A nanobody against an ACT domain-containing protein

A phenylalanine flanked by two arginines marks one side of the site explored here, a surface made mostly of strands on an ACT domain-containing protein from Sphingobacteriales bacterium 44-61.

Target: MKDLTAEVIKKSCAFVLQISDPGDTLRRLAMFFQDRHIIIDNLSMHRFRSGEAMLIIHCQVEKDRVGRTVQLLEELGGIIELEMLK

Starting nanobody: QVQLQESGGGLVQAGGSLRLSCAASGITSGVKFYAWYRQTPGKQRERIAIIITQQQEYYVDSVKGRFTISRDDAKNTMYLQMNSLIPEDTAVYYCNLIVVEGGEADRFWGRGTQVTVSS

This is the structural model for those sequences.
């Protein structure tokens, strides 16, 4: 590892999530992103009458970690559906 | 009141193309996003495509490269261009949309349109 000045390449990601128990699931998501040092550029949540919610999260993820991040997100409690756009 | 009308379904031979449309009426706030689902008998509905903006779209692997979702906000209409159709694409296709007003989301479904792909 001679040159540590190489820039880490990040990919703009948009996640569309259907979640249950929105308050608790939001807490878990916030910790998930904080633990991985993923900066959230934008977050919007739209609560359904069922008590579920739709979340849209825009963030930057290191290009070589995108696949693993998606795998771990899919396993997070309270995530009903998860899609990554493009 | 929001109403959805799907059109463009039908019978087509394998390798052919269809274009589905979903026209929404009664929309007072803009549509947040649209999705296409499909369902075969005995199975749960499957979301196959979703569009938030013209540059933010997702497809399941089985349709990627063959199907294109698009939206025309002036007409409150969504489209699904389906190319290179195969018999496995045979299903009822449903329009779904989310409208947000006053911080509350409402989900609406169309009645579905049958697509049948013959070999």
């Amino acid at each position: 590892m001679k040159d540590l000045t190489a820039e880490v390449i990040k990919k703009s990601c948009a996640f569309v999530l259907q979640i249950s128990d929105p308050g608790d699931t939001l807490r878990r998501l916030a910790m998930f992103f904080q633990d991985r040092h993923i900066i959230i550029d934008n977050l919007s949540m739209h609560r359904f009458r069922s008590g579920e919610a739709m979340l849209i999260i825009h963030c930057q993820v290191e290009k070589d970690r995108v696949g693993r991040t998606v795998q771990l997100l899919e396993e997070l409690g309270g995530i009903i559906e998860l899609e990554m756009l493009k | 009141q929001v109403q959805l009308q799907e059109s463009g379904g039908g019978l087509v031979q394998a390798g052919g193309s269809l274009r589905l449309s979903c026209a929404a009426s009664g929309i007072t706030s803009g549509v947040k996003f649209y999705a296409w689902y499909r369902q075969t008998p005995g199975k749960q509905r499957e979301r196959i495509a979703i569009i938030i903006t013209q540059q933010q779209e997702y497809y399941v692997d089985s349709v990627k490269g063959r199907f294109t979702i698009s939206r025309d906000d002036a007409k409150n209409t969504m489209y699904l261009q389906m190319n290179s159709l195969i018999p496995e694409d045979t299903a009822v296709y449903y329009c779904n949309l989310i409208v947000v007003e006053g911080g509350e989301a409402d989900r609406f479904w169309g009645r579905g349109t049958q697509v049948t792909v013959s070999s």

All structures and binding outcomes here are computed, with no experimental measurement behind them. Numbering runs sequentially along each chain rather than following an antibody scheme. Each candidate makes substitutions in the template, the best nanobody so far.

At the start, the binder's CDR3 loop lies along target His46 to Arg49, CDR1 meets target Met54, and CDR2 reaches target Ile56, Glu83 and Leu85.

What does I50L/E57W/G103Y do? Predicted binding is about the same. All three original residues only graze the target. In CDR2, Leu50 now rests on target Leu85 and Trp57 on target Lys86, while Trp57 and CDR3 Tyr103 form backbone hydrogen bonds with target Lys86 and Arg47, respectively. The added contacts bring no evident gain, so the template stays.

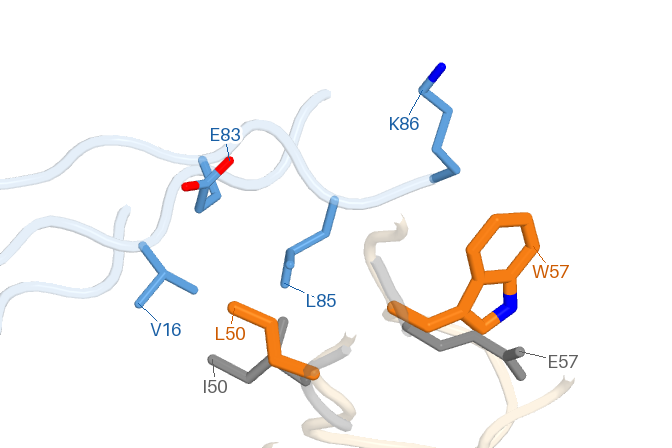
E57W and I50L near target Val16, Glu83, Leu85 and Lys86, with old side chains gray, new ones orange and target residues blue. Each close-up shows one of several predicted models, with close polar atoms joined by dashes; only those that persist from model to model count as bonds in the text.

How does I52V/R107T fare? It is expected to hurt. In the template, CDR2 Ile52 lies against target Ile56 and Leu85, and CDR3 Arg107 leans on target Phe48 and hydrogen-bonds to target Gln18. The candidate cannot be placed reliably, but both replacements are shorter and may fall short of those partners.

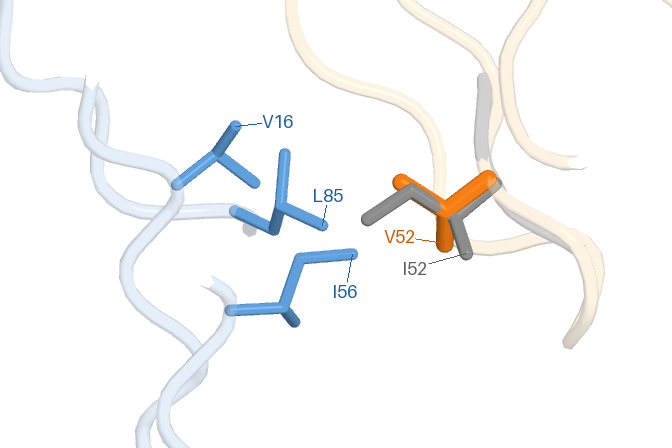
I52V, overlaid on the template's pose, near target Val16, Ile56 and Leu85.

What about I50T/A105R? The predicted effect is negative, and the binding geometry becomes uncertain. Binder Ile50 only brushes target Val16 and Leu85, but CDR3 Ala105 nestles against target His46 and Phe48, its backbone hydrogen-bonded to that of target Arg47. A long, charged arginine may not fit so close to the strand.

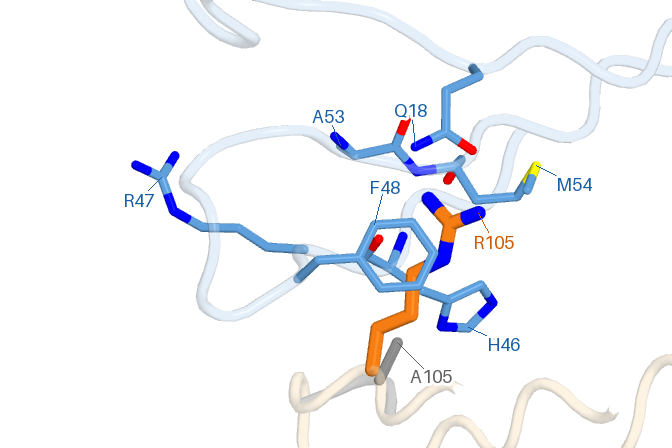
A105R, overlaid on the template's pose, near target His46, Arg47, Phe48 and Met54.

Where does F33W/E57I/E104K/R107L lead? Predicted binding is weaker, with no dependable model of the complex. The substitutions alter binder Phe33, which rests on target Met54, along with the peripheral Glu57 and the Phe48 partner Arg107. They also turn Glu104, which forms a salt bridge with target Arg49, into a like-charged lysine. Repulsion is plausible, though no substitution is tested alone.

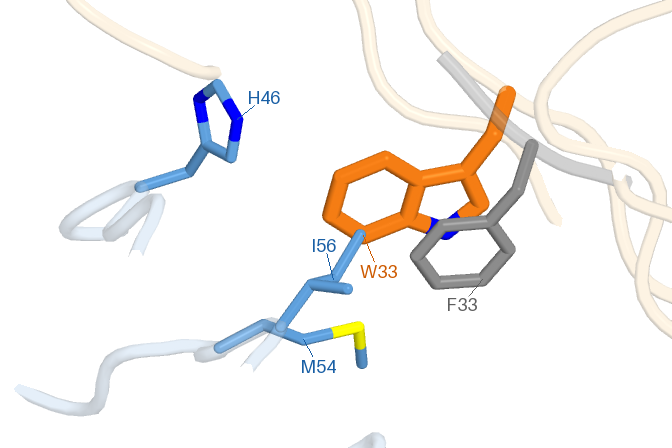
F33W near target His46, Met54 and Ile56.

What happens with I50V/E57Q/Y58D/A105E? It is predicted to diminish binding, and no trustworthy placement emerges. CDR2 Tyr58 covers target Glu83 and Leu85 and hydrogen-bonds to the glutamate. Aspartate would remove that ring and put acid near acid, while glutamate at binder position 105 may crowd the alanine's niche.

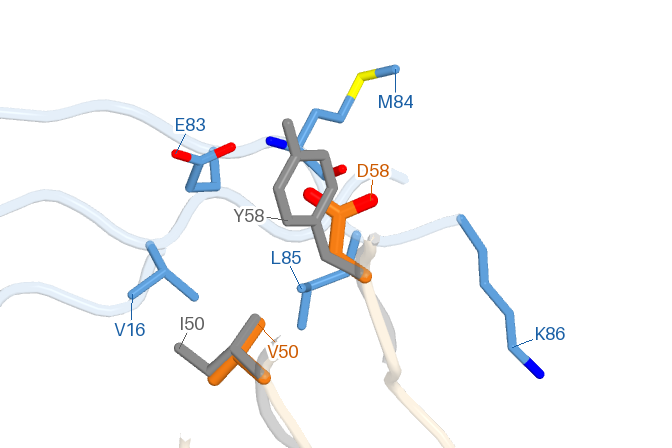
Y58D and I50V, overlaid on the template's pose, near target Val16, Glu83, Leu85 and Lys86.

How does K32R/G103E compare? The predicted effect is negative, leaving the complex poorly defined. CDR1 Lys32 only skims target His46 and Ile56, and CDR3 Gly103 skims target Arg47, so these faint contacts do not explain the loss.

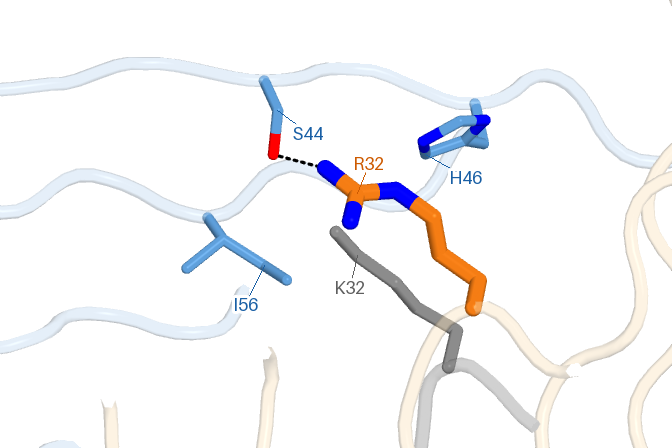
K32R near target Ser44, His46 and Ile56.

What comes of K32D/A105K/R107Y? This combination is expected to hurt, and its position on the target is unclear. It reverses the charge at binder position 32, gives up Arg107's hydrogen bond to target Gln18, and again replaces Ala105 with a long, charged residue. Space beside target His46 and Phe48 may be limited.

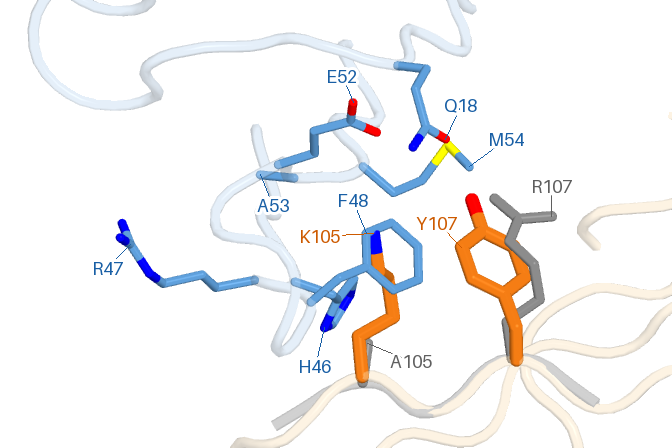
A105K and R107Y, overlaid on the template's pose, near target Gln18, His46, Arg47, Phe48 and Met54.

What is the effect of Y58F/I98S? Predicted binding weakens, without a reliable structure to inspect. Phenylalanine lacks the hydroxyl that binder Tyr58 can offer target Glu83, and serine lacks the hydrocarbon bulk that CDR3 Ile98 sets against target Phe48. Either loss could matter.

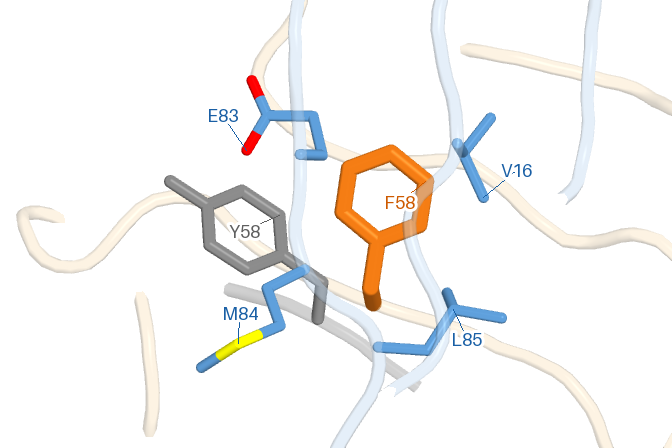
Y58F near target Val16, Glu83, Met84 and Leu85.

And K32H/I50Y/V100E? It is predicted to diminish binding and finds no convincing placement. Binder Lys32 and Ile50 make only glancing contact, whereas CDR3 Val100 sits against target His46. A charge there, or a bulky ring near target Val16 and Leu85, may be hard to accommodate. The starting nanobody remains the template.

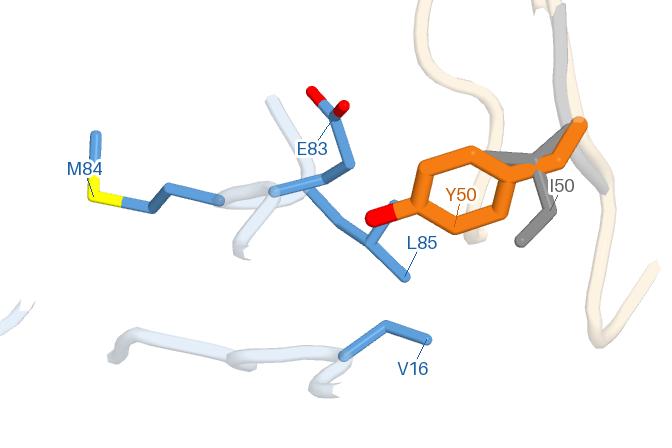
I50Y, overlaid on the template's pose, near target Val16, Glu83, Met84 and Leu85.

What does K32I/Q55F/I98L bring? It is expected to help, and becomes the template. Ile32 settles on target His46, which lysine only skimmed. CDR2 Gln55 grazed target Lys86, whereas Phe55 lies against target Asn42 and His58. Leu98 keeps the contact with target Phe48 and adds Met54.

Nearby, binder Ile50 closes on target Leu85, and Tyr58 leaves its seat on target Glu83, meeting Ala14 and hydrogen-bonding to His58. Salt bridges from binder Arg47 to target Glu81 and from binder Asp106 to target Arg49 disappear. Broader nonpolar contact seems to outweigh them, though the three substitutions share the credit.

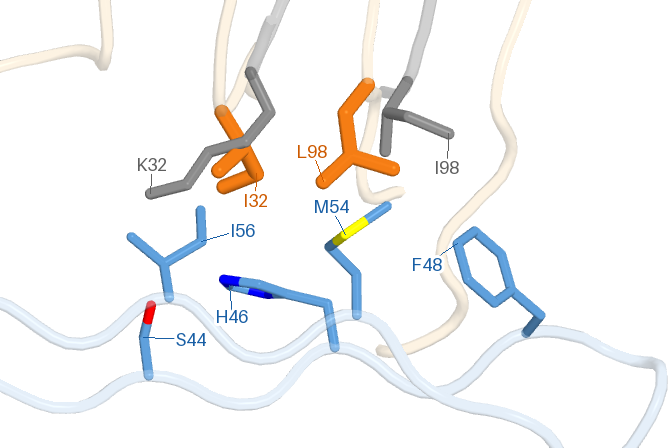
I98L and K32I near target Ser44, His46, Phe48, Met54 and Ile56.

How does I32P/F33Y/I52L/L98N turn out? Predicted binding is far weaker, and the complex cannot be modelled with confidence. Proline restricts the backbone where binder Ile32 meets target His46, and asparagine puts a polar amide where Leu98 covers target Phe48 and Met54. The other two substitutions reshape side chains near target Ile56. Several nonpolar contacts may suffer together.

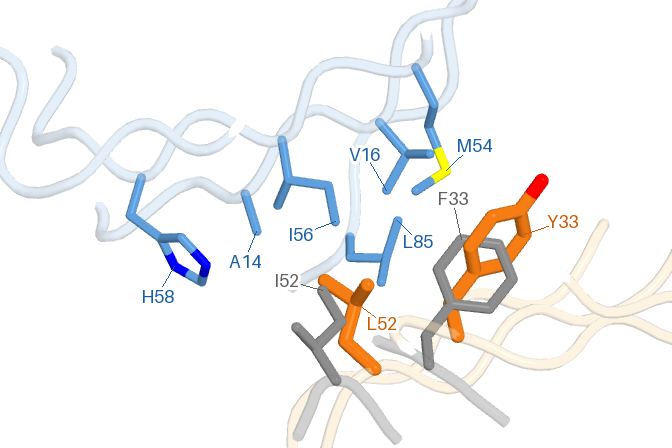
I52L and F33Y near target Val16, Met54, Ile56, His58 and Leu85.

What follows from E104Y/D106E? The predicted effect is positive, making this the new template. Binder Glu104 held target Arg49 through a salt bridge and a hydrogen bond to its backbone. Tyr104 gives those up and spreads across target Arg47, Phe48 and Arg49, where a flat ring can suit both the phenyl group and the arginine side chains. Position 106 merely shifts a faint contact from target Phe48 to Arg49, so tyrosine is the likelier contributor.

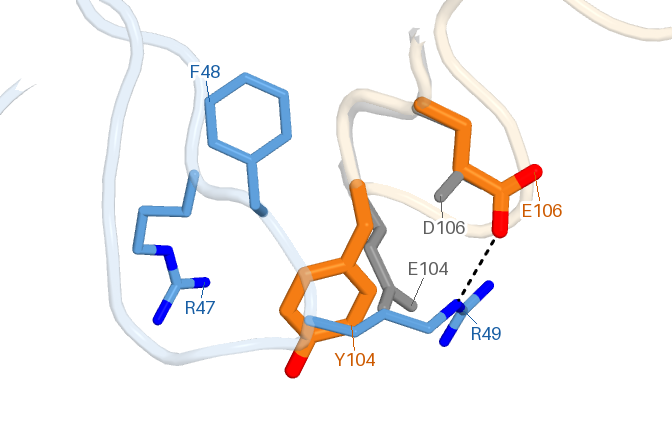
E104Y and D106E near target Arg47, Phe48 and Arg49.

What about G30R/F33W/V99D/R107L? It is predicted to boost binding and takes over as the template. Binder Phe33 by now only brushes target Ile56, whereas the larger Trp33 spans target Val16, Met54 and Ile56. Leu107 rests on target Phe48, replacing an arginine that just grazed Met54. Binder Ile52 and Val100 also regain contact with target Leu85 and His46, respectively.

Arg30 hardly reaches target His46 and Asp99 makes no steady contact, so better nonpolar filling is the likely reason. F33W and R107L also appeared in an earlier, weaker candidate, which suggests that their value depends on the residues around them.

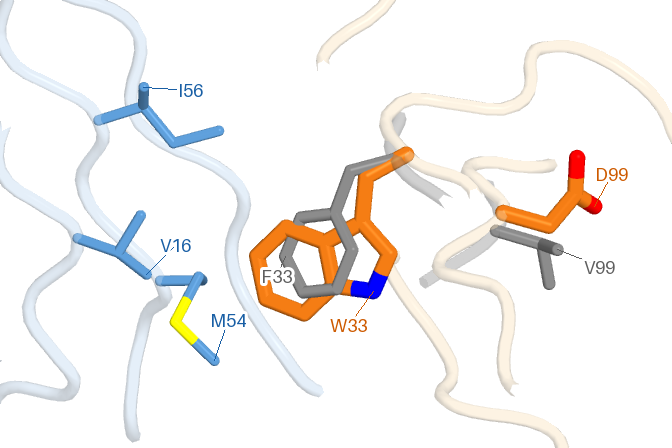
F33W and V99D near target Val16, Met54 and Ile56.

Where does Y58F/E106F/L107F leave the design? The predicted effect is strongly negative. Phe106 gains contact with target Arg49, and Phe107 adds target Met54 to Phe48. Phe58 still touches target Ala14, Leu85 and Lys86 but loses the hydrogen bond to His58. Binder Trp33 also slips off target Ile56, Ile50 leaves Leu85, and framework Asp61 loses its salt bridge with Lys86. The missing hydroxyl or the added CDR3 bulk may unsettle the wider interface.

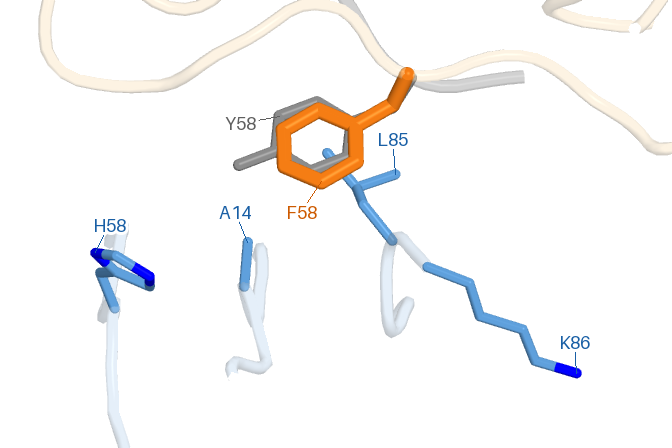
Y58F near target Ala14, His58, Leu85 and Lys86.

What happens with I52L/F55L/L98V/A105P? It is expected to hurt greatly, and no credible arrangement is found. Proline lacks the backbone NH that Ala105 can offer in pairing with target Arg47. Val98 may fall short of target Phe48 and Met54, Leu55 removes the ring beside target Asn42 and His58, and Leu52 changes the branching against target Ile56 and Leu85. Their individual effects cannot be separated.

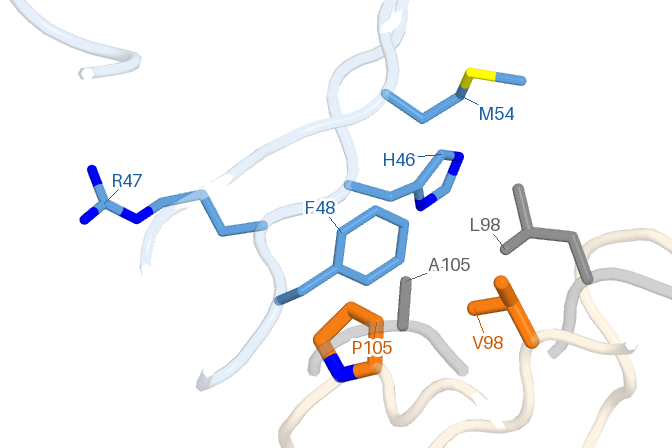
A105P and L98V near target His46, Arg47, Phe48 and Met54.

How does R30K/F55L/Y104M fare? Predicted binding is weaker. Lys30 loses arginine's faint touch on target His46, while Met104 still covers target Phe48 and Arg49 and adds Arg47. Leu55 only grazes target Ile56 and His58, giving up phenylalanine's hold on Asn42 and His58, and binder Tyr58 loses its hydrogen bond. The looser CDR2 fit seems the likelier cause.

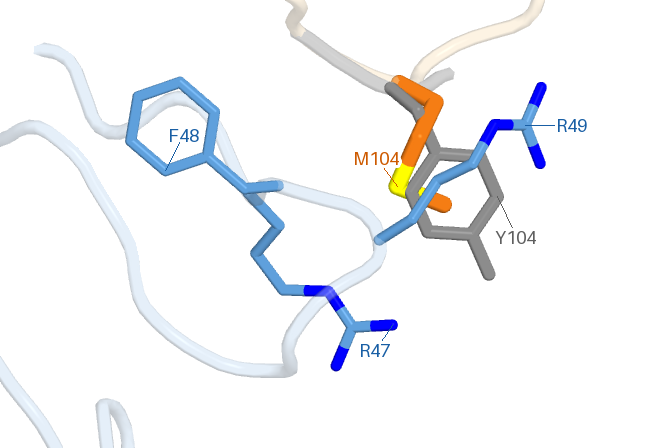
Y104M near target Arg47, Phe48 and Arg49.

What does G103S/Y104D do? It is predicted to diminish binding. Like glycine, Ser103 only brushes target Arg47. Asp104 forms a salt bridge with target Arg49 but leaves Phe48, while binder Arg47 gains contact with target Glu83. As in the earlier comparison with glutamate, a ring at position 104 appears more useful than a charge pair.

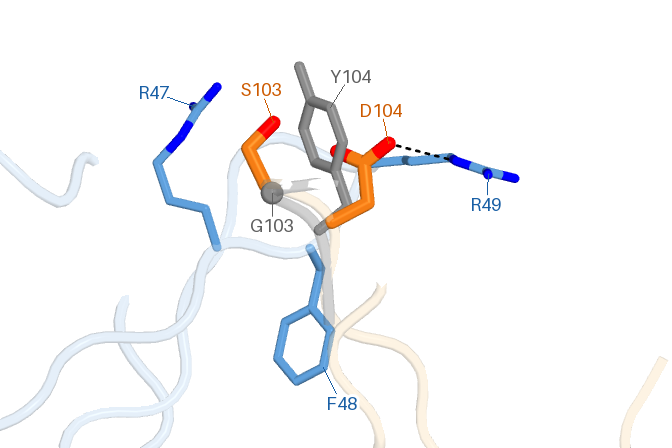
Y104D and G103S near target Arg47, Phe48 and Arg49.

The best design overall carries G30R/K32I/F33W/Q55F/I98L/V99D/E104Y/D106E/R107L. Its predicted binding is far stronger than the starting nanobody's, and its interface is modelled with confidence.

Final nanobody: QVQLQESGGGLVQAGGSLRLSCAASGITSRVIWYAWYRQTPGKQRERIAIIITQFQEYYVDSVKGRFTISRDDAKNTMYLQMNSLIPEDTAVYYCNLLDVEGGYAELFWGRGTQVTVSS

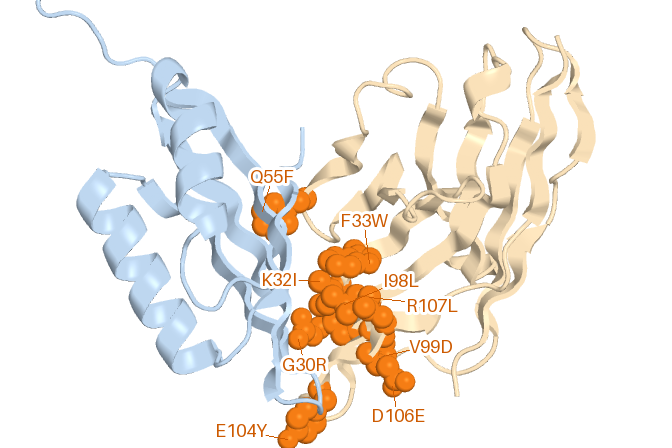
The whole final complex, with the target pale blue, the binder pale orange and side chains that differ from the start as orange spheres.

The predictions favor broad nonpolar coverage of this target's strands. Around target Phe48, they favor leucines at binder positions 98 and 107, a tyrosine at 104 that also covers target Arg49, and a small alanine at 105 whose backbone pairs with target Arg47. Target His46 takes branched aliphatic partners, Ile32 and Val100. Binder Trp33 covers target Val16, Met54 and Ile56, with Ile50 and Ile52 extending that surface to target Leu85. Target His58 suits aromatic neighbors, Phe55 for contact and Tyr58 for a hydrogen bond. Framework Arg47 and Asp61 supply salt bridges to target Glu83 and Lys86.

With the caution that substitutions always came in groups, the predictions argue against long charged residues or proline at binder position 105, small or polar residues at 98, replacing Ile52 or Phe55, removing the Tyr58 hydroxyl, and trading the ring at 104 for a salt bridge.